# Designing a minibinder for an ACT domain

The target is an ACT domain-containing protein from Alphaproteobacteria, and the sequence used may represent just one domain of it. The binding site spans the face and edge of a β-sheet, together with a neighboring helix. A 92-residue minibinder meets this site through its first strand and third helix.

Target sequence: MLTMLRAEGRVPQSATRVFPTVQTACFSVTADADPGMLSRVLGPVAKRGLVIDRVNALREEGADPVLLIDMQVSGLDDQGRDIVAAVLSQTVGVRSVLVCDKHAGRAA

Starting binder: NLLKEMGIRVMKGPSEKDPEPAAPNAILLAPAKVIIGGKTIPAAAWFDPDRGRVVLVIYDAEAVKSLSESELRDLARSYRRLRRQGREALAQ

Structure prediction before any mutation:
């Protein structure tokens, strides 16, 4: 009831995970399909001493070939997440970065 | 309406800390950022329980208007994959 403004559907109102402590950042990167691109995209996370939870890379063929890279990274706070996103966006060949932190838990 | 066909919503930016919901029953999953064309565009990921999917809302219509068709296509590619990631995280 008190969560009706925020929570409906998949996240039940009584979703009281005993330990919902780990934030996971989801990055969706679109980049040029260049030989070194994947390494350049993965590097910023490794430099922060974090192990990527999941990565998927797909090369999209066509007239405008791109490399599509999804990363899920746990252990980033809001500042670290924003720093990684900024570093990725400044990487030569990266066209777009979408970032979302899945479990704000407390929306603020 | 290229963004609409791709399932991306563009709304006026949020005032203060309470962003507008993506849909009547939408659940805010997390704030998001769209970084494209040298711009950092405020956004948020929402879960729309009526459609069973994640919806990206972009809160800067002027920034979106400045994007080329190529940039809009890149955004749609990135959004589709972020949507997949968001659903997987929600299912935990």
């Amino acid at each position: 009831m008190l969560t009706m403004l925020r929570a409906e559907g998949r996240v039940p109102q009584s979703a009281t995970r005993v330990f919902p402590t780990v934030q996971t950042a989801c990055f969706s990167v679109t980049a040029d399909a260049d030989p070194g691109m994947l390494s350049r995209v993965l590097g910023p996370v490794a430099k922060r001493g974090l192990v990527i939870d999941r990565v998927n890379a797909l090369r999209e063929e066509g007239a405008d070939p791109v490399l599509l890279i999804d990363m899920q990274v746990s252990g980033l706070d809001d500042q670290g997440r924003d720093i990684v996103a900024a570093v990725l966006s400044q990487t030569v060949g990266v066209r777009s970065v979408l970032v979302c932190d899945k479990h704000a838990g407390r929306a603020a | 309406n290229l963004l609409k066909e791709m399932g991306i919503r563009v709304m006026k930016g949020p005032s203060e800390k309470d962003p507008e919901p993506a849909a009547p029953n939408a659940i805010l999953l997390a704030p998001a950022k769209v970084i494209i064309g040298g711009k950092t565009i405020p956004a948020a990921a929402w879960f729309d329980p009526d459609r069973g999917r994640v919806v990206l809302v972009i809160y800067d219509a002027e920034a979106v208007k400045s994007l080329s068709e190529s940039e809009l296509r890149d955004l749609a590619r990135s959004y589709r994959r972020l949507r997949r990631q968001g659903r997987e995280a929600l299912a935990q």

All structures and binding effects described here are computed, not measured. Each candidate is made from, and compared with, the best design so far, called the template.

## The binder's first strand and its surroundings

Candidate 1 carries Lys33Ser. Binder Lys33 forms a salt bridge with target Asp82, and both touches and pairs backbones with target Val99. Of the template and the variant, the template is the better predicted binder. The variant has no reliably modelled placement. Losing the salt bridge may matter in this setting, since serine is short and uncharged.

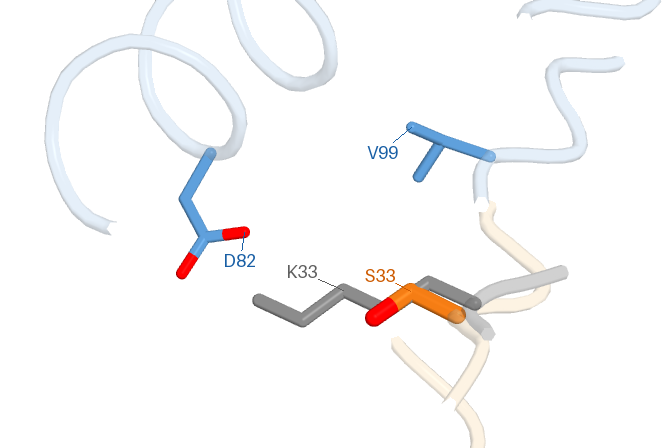
Lys33Ser beside target Asp82 and Val99, with the old side chain gray, the new one orange and target residues blue. Dashes in these pictures mark polar contacts in a single prediction; the text follows the consensus of the predictions, so the two can differ.

Candidate 2 makes Val57Glu in the binder's third strand, where valine has no steady target contact. With glutamate in place, the binder is expected to bind worse. Its position on the target becomes uncertain, possibly because a charge disturbs the binder's own packing.

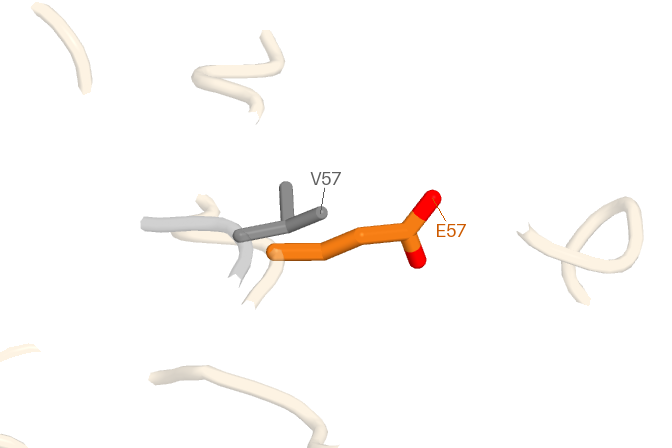
Val57Glu, with no target residue near enough to draw.

Candidate 3 introduces Ala30Met, where binder Ala30 rests against target Asp101. Predicted affinity rises greatly, and this becomes the template. The binder shifts, and Met30 lies against target Cys100, while binder Arg81 gains a hydrogen bond to the backbone of target Val29. Methionine's long, flexible, nonpolar side chain probably covers surface that alanine cannot reach.

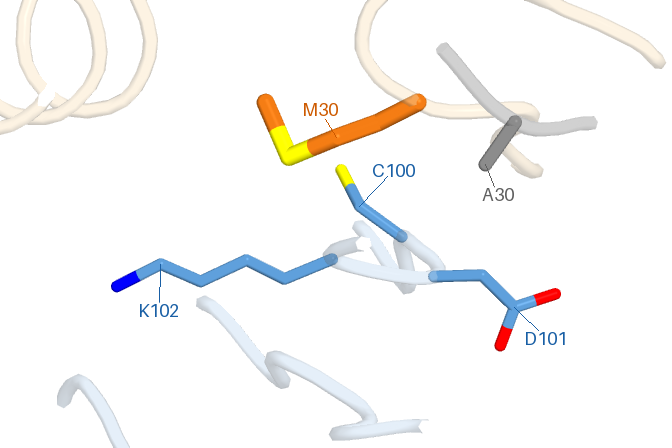
Ala30Met with target Cys100, Asp101 and Lys102.

Candidate 4 carries Leu28Ala, at a first-strand residue with no steady target contact. The template is predicted to be the better binder of the two. Ala28 gains a backbone hydrogen bond with target His103, but the binder shifts and its Arg81 loses the bond to target Val29. Leucine may support the binder's own structure.

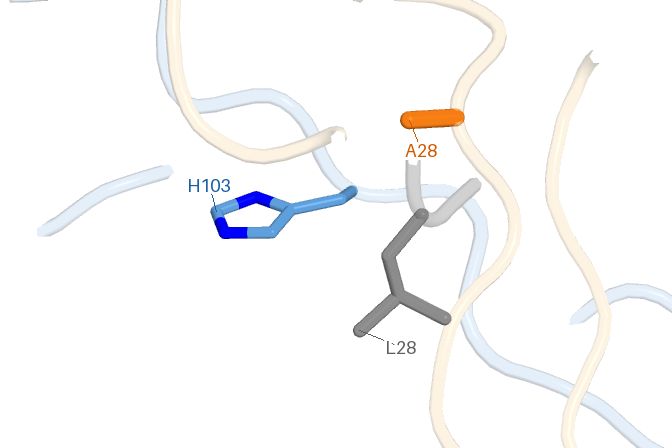
Leu28Ala near target His103, with the old binder superimposed on the new pose.

## The strand pairing and the third helix

Candidate 5 combines Lys33Ser+Gln85Leu+Gly86Ala. Binder Lys33 retains its contacts with target Asp82 and Val99 but now also lies near the like-charged target Arg81. In the binder's helix, Gln85 grazes target Ser28 and Asp70, and Gly86 has no steady contact. The variant is expected to bind better and becomes the template.

Ser33 keeps the backbone bond to Val99, and Leu85 settles against target Cys26. Added nonpolar contact, relief of repulsion and alanine's preference for helices could each contribute. Lys33Ser fared worse alone on the starting design, so its effect may depend on its companions or on the shifted pose.

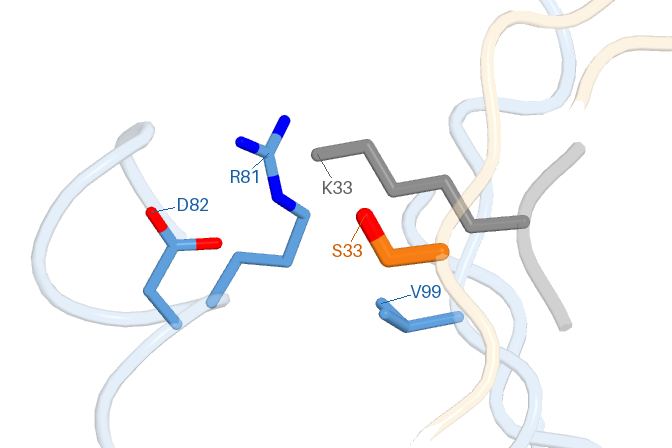
Lys33Ser with target Arg81, Asp82 and Val99.

Candidate 6 makes Ile35Gln. Binder Ile35 nestles against Ala85 and Ser89 of the target helix and pairs its backbone with target Val97. Predicted affinity falls. Gln35 keeps these contacts and adds a hydrogen bond to Ser89, which apparently does not repay the cost of sheltering a polar amide from water.

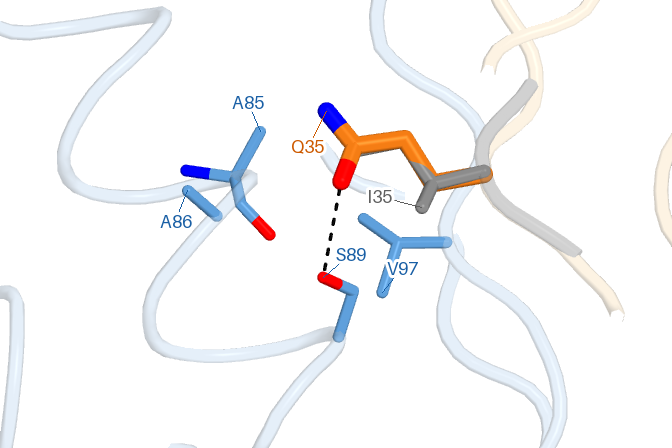
Ile35Gln among target Ala85, Ala86, Ser89 and Val97.

Candidate 7 carries Ile35Trp+Pro49Ser, replacing the same isoleucine and a loop proline with no steady target contact. The template is by far the better predicted binder. Trp35 extends its side-chain contacts to target Ala86 and Val97, but the binder moves, and its Arg77 and Arg81 lose hydrogen bonds to the target backbone. The ring may be too bulky, although Ser49 could share responsibility.

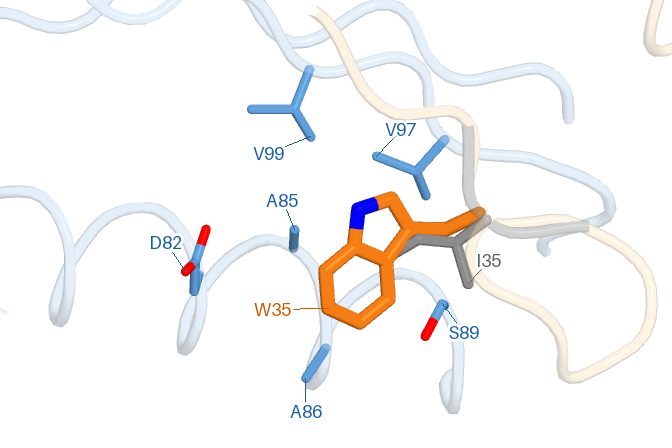
Ile35Trp with target Ala85, Ala86, Ser89 and Val97 among its neighbors.

Candidate 8 combines Val34Met+Glu88Asp+Ala91Tyr. Binder Val34 lies on target Leu98, while the two helix residues have no steady contact in this template. The variant is expected to bind about as well, and the template stays. Met34 still touches Leu98, and Asp88 and Tyr91 make no lasting contact. Despite a shift that breaks binder Asp74's salt bridge with target Arg95, another nonpolar residue seems acceptable at 34.

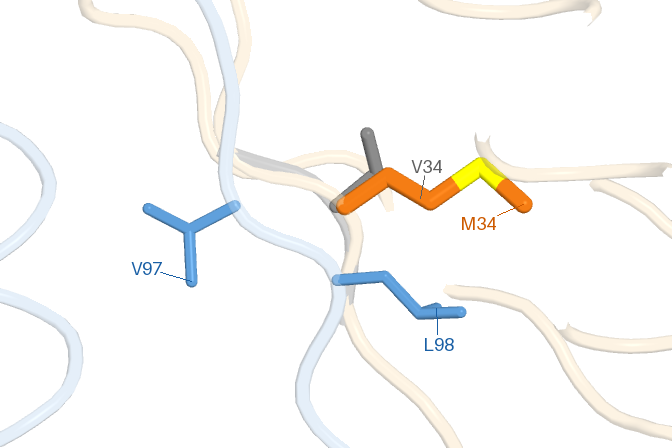
Val34Met beside target Val97 and Leu98, with the old binder superimposed on the new pose.

Candidate 9 makes Leu28Asp, again replacing the binder leucine that lacks a steady target contact. Predicted affinity drops sharply, and the complex cannot be modelled with confidence. As with alanine, the loss suggests that leucine's nonpolar bulk serves the binder's fold. Aspartate is also poorly suited to strands.

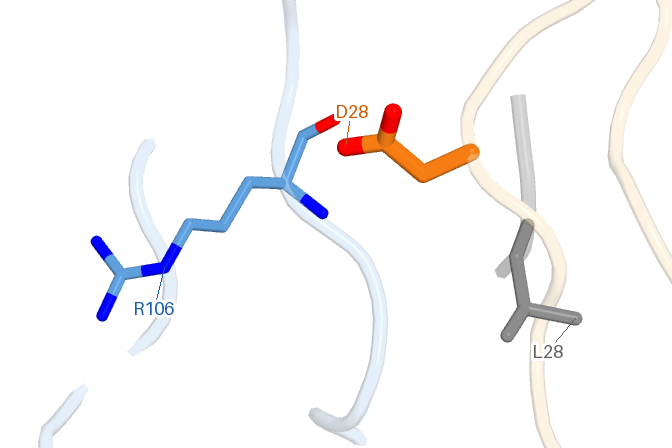
Leu28Asp near target Arg106, with the variant superimposed on the earlier design's pose.

Candidate 10 pairs Leu28Gly+Leu82Phe, changing that leucine along with binder Leu82, which touches target Leu98. Of the two designs, the template is predicted to bind far better. In a shifted pose, Phe82 reaches target Ser28, Leu98, Val99 and Cys100, while Gly28 has no steady contact. The other results at 28 make glycine a likely cause, so phenylalanine cannot be judged separately.

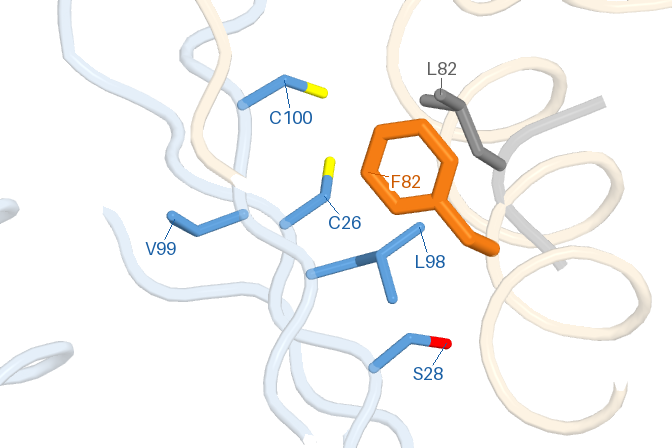
Leu82Phe with target Cys26, Ser28, Leu98, Val99 and Cys100.

Candidate 11 introduces Val34Arg, where the binder's valine meets target Leu98. With arginine, binding is expected to be much weaker. Arg34 hydrogen-bonds to target Ser96 but gives up Leu98, and the binder shifts. Methionine kept that contact, so nonpolar coverage of Leu98 appears more valuable than the added hydrogen bond.

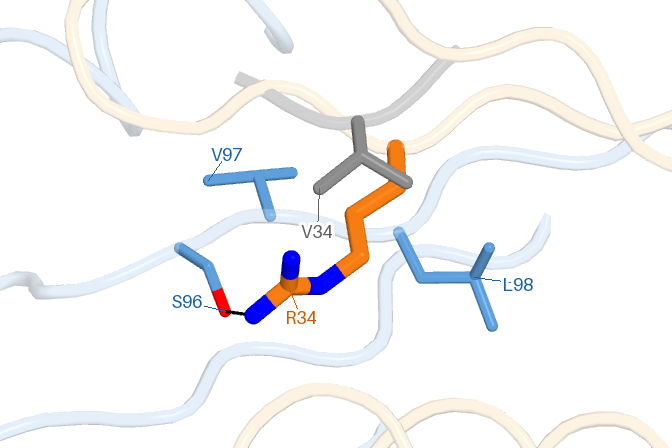
Val34Arg beside target Ser96, Val97 and Leu98.

## The face of the target's sheet

Candidate 12 carries Arg81Asn. Binder Arg81 lies across target Ser28 and Leu68, hydrogen-bonds to the Val29 backbone and forms a salt bridge with Asp70. Predicted affinity decreases greatly, and no dependable binding arrangement emerges. Asparagine probably cannot reach those polar partners, and it is also a poor helix former.

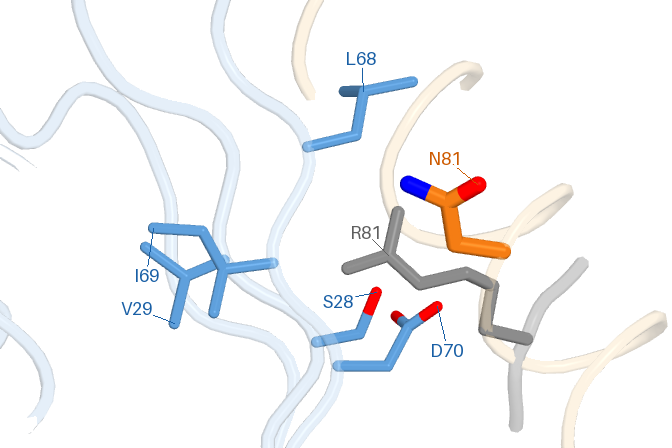
Arg81Asn facing target Ser28, Val29, Leu68 and Asp70.

Candidate 13 combines Ile27Val+Arg81Ala, replacing the same arginine and a strand isoleucine with no steady target contact. The variant is the better predicted binder and becomes the template.

Val27 makes no steady contact, and Ala81 only brushes target Ser28 and Leu98. Binder Arg84 takes over the salt bridge with target Asp70, and binder Glu88 pairs with target Arg54. Arginine at 81 is therefore dispensable here. Alanine may fare better than asparagine because it favors a helix and places no polar group against the sheet, but Val27 may also contribute.

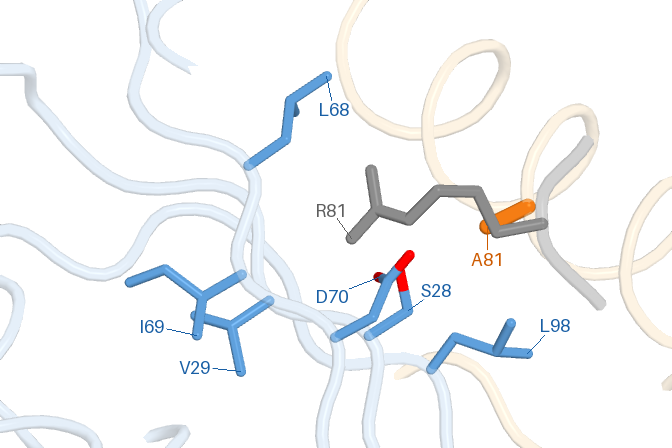
Arg81Ala facing target Ser28, Leu68, Asp70 and Leu98.

Candidate 14 carries Asp18Leu+Pro19Met+Leu82Arg. The binder's two loop residues have no steady target contact, while its Leu82 rests on target Leu98. The variant is expected to bind much worse, and its placement is uncertain. A charge against Leu98 is a plausible cause, echoing Val34Arg, though the loop replacements cannot be excluded.

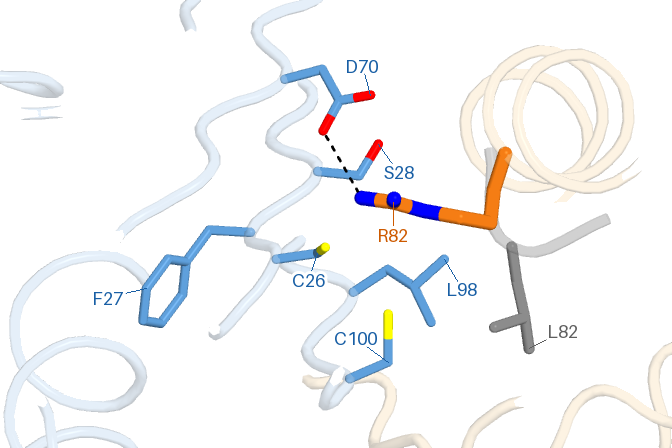
Leu82Arg near target Cys26, Ser28, Leu98 and Cys100.

Candidate 15 pairs Val34Ile+Glu88Ala. Binder Val34 touches target Leu98, and binder Glu88 forms a salt bridge with target Arg54. Predicted affinity is roughly maintained, and the template stays. Ile34 preserves the nonpolar contact, while Ala88 loses the bridge. That charge pair seems to contribute little, unless isoleucine offsets its loss.

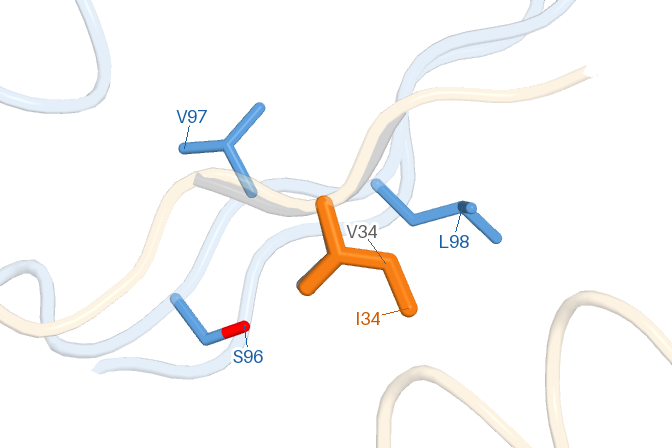
Val34Ile beside target Ser96, Val97 and Leu98.

## Positions behind and along the interface

Candidate 16 makes Pro14Ala in a binder loop, at a residue with no steady target contact. Neither design is clearly the better predicted binder, so the template is retained. Alanine makes no steady contact either, consistent with a position that matters little to the interface.

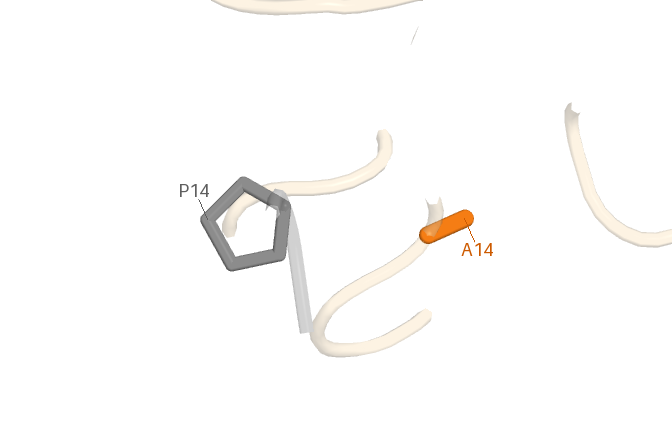
Pro14Ala, with the old binder superimposed on the new pose and no target residue near enough to draw.

Candidate 17 introduces Tyr79Phe in the binder's third helix, where tyrosine has no steady target contact. The variant is expected to bind better and becomes the template. Phe79 also lacks such contact, so the interface does not explain the gain. Removing the hydroxyl may improve packing within the binder.

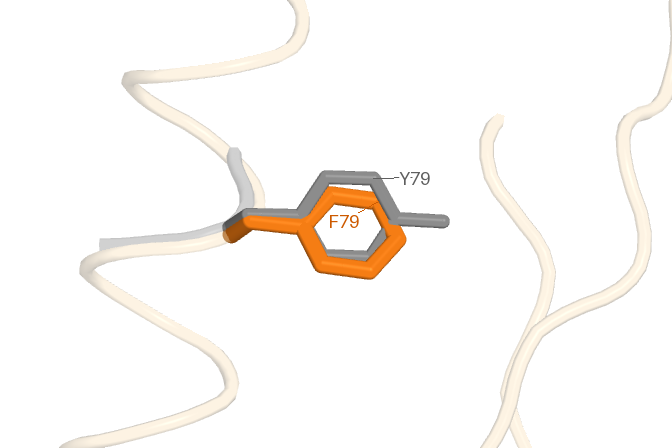
Tyr79Phe, with no target residue near enough to draw.

Candidate 18 combines Ala32Leu+Asp74Gln+Leu85Val. Binder Ala32 lightly touches target Leu98, Val99 and Cys100. Binder Asp74 forms a salt bridge with target Arg95 while lying near the like-charged Asp64, and binder Leu85 meets target Cys26. Predicted affinity falls steeply.

Leu32 presses against Leu98 and Cys100, Gln74 trades the salt bridge for a hydrogen bond to Asp64, and Val85 still touches Cys26. Binder Met30 loses contact with target Lys102. Crowding at 32, the lost charge pair and valine's weaker helix preference are all possible causes.

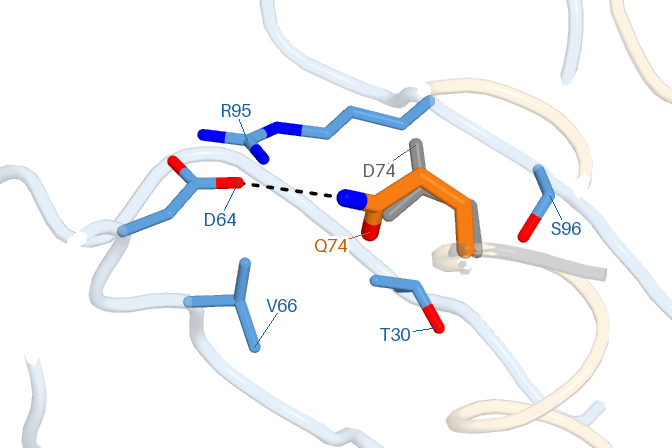
Asp74Gln with target Thr30, Asp64, Val66, Arg95 and Ser96.

Candidate 19 makes Ile35Leu, where the binder's isoleucine contacts target Ala85 and Ser89 and pairs with the Val97 backbone. The two designs are predicted to bind about equally, and the template stays. Leucine keeps all these contacts. Together with glutamine and tryptophan, this suggests a preference for a medium-sized nonpolar side chain.

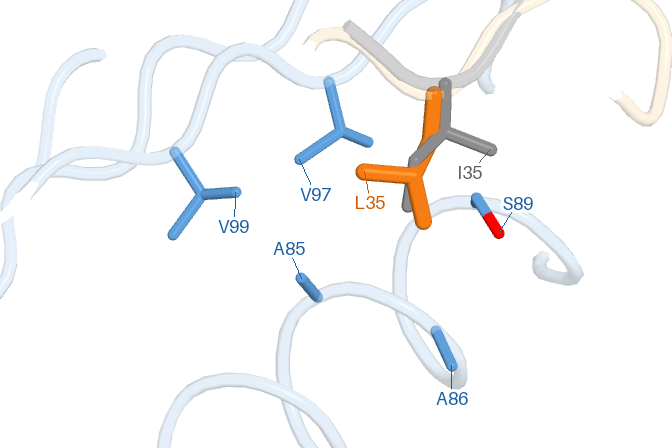
Ile35Leu among target Ala85, Ala86, Ser89, Val97 and Val99.

## What the target favors

The best design overall is candidate 17, which carries Ile27Val+Ala30Met+Lys33Ser+Tyr79Phe+Arg81Ala+Gln85Leu+Gly86Ala. It is predicted to bind far better than the starting design, with a confidently modelled interface.

Final binder: NLLKEMGIRVMKGPSEKDPEPAAPNAVLLMPASVIIGGKTIPAAAWFDPDRGRVVLVIYDAEAVKSLSESELRDLARSFRALRRLAREALAQ

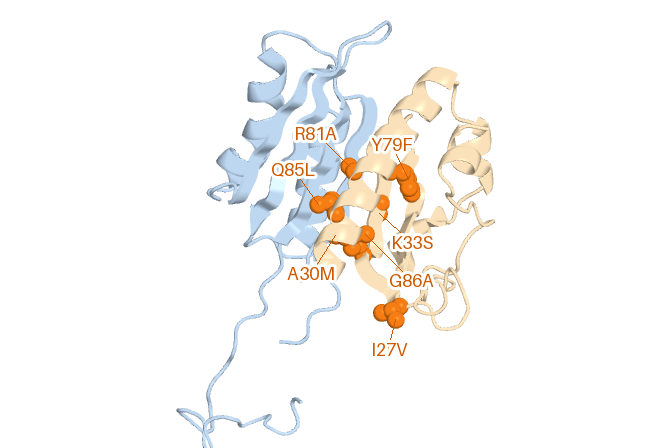
The final complex, with the target pale blue, the binder pale orange and side chains that differ from the start shown as orange spheres.

The predictions favor a binder strand that extends the target's sheet, with the backbones of binder residues 33 and 35 bonded to target Val99 and Val97. Along it, they favor methionine at 30 against target Cys100 and Lys102, a nonpolar residue at 34 over target Leu98, and isoleucine or leucine at 35 against target Ala85 and Ser89.

In the binder's helix, the favored design places Leu82 on target Leu98 and Leu85 on target Cys26, with a small alanine at 81. Salt bridges flank these contacts: binder Asp74 with target Arg95, Arg77 with target Glu60 and Asp64, and Arg84 with target Asp70. Their individual worth is not established. Behind the interface, the predictions favor Leu28, Val57 and Phe79 in the binder, probably for structural support.

They disfavor arginine at binder position 34, glutamine at 35, asparagine at 81, glutamate at 57 and smaller or charged residues at 28. Tryptophan at 35 and arginine at 82 are also suspect, though both appear only in combinations. Above all, the predictions argue against trading well-fitted nonpolar packing for an extra hydrogen bond.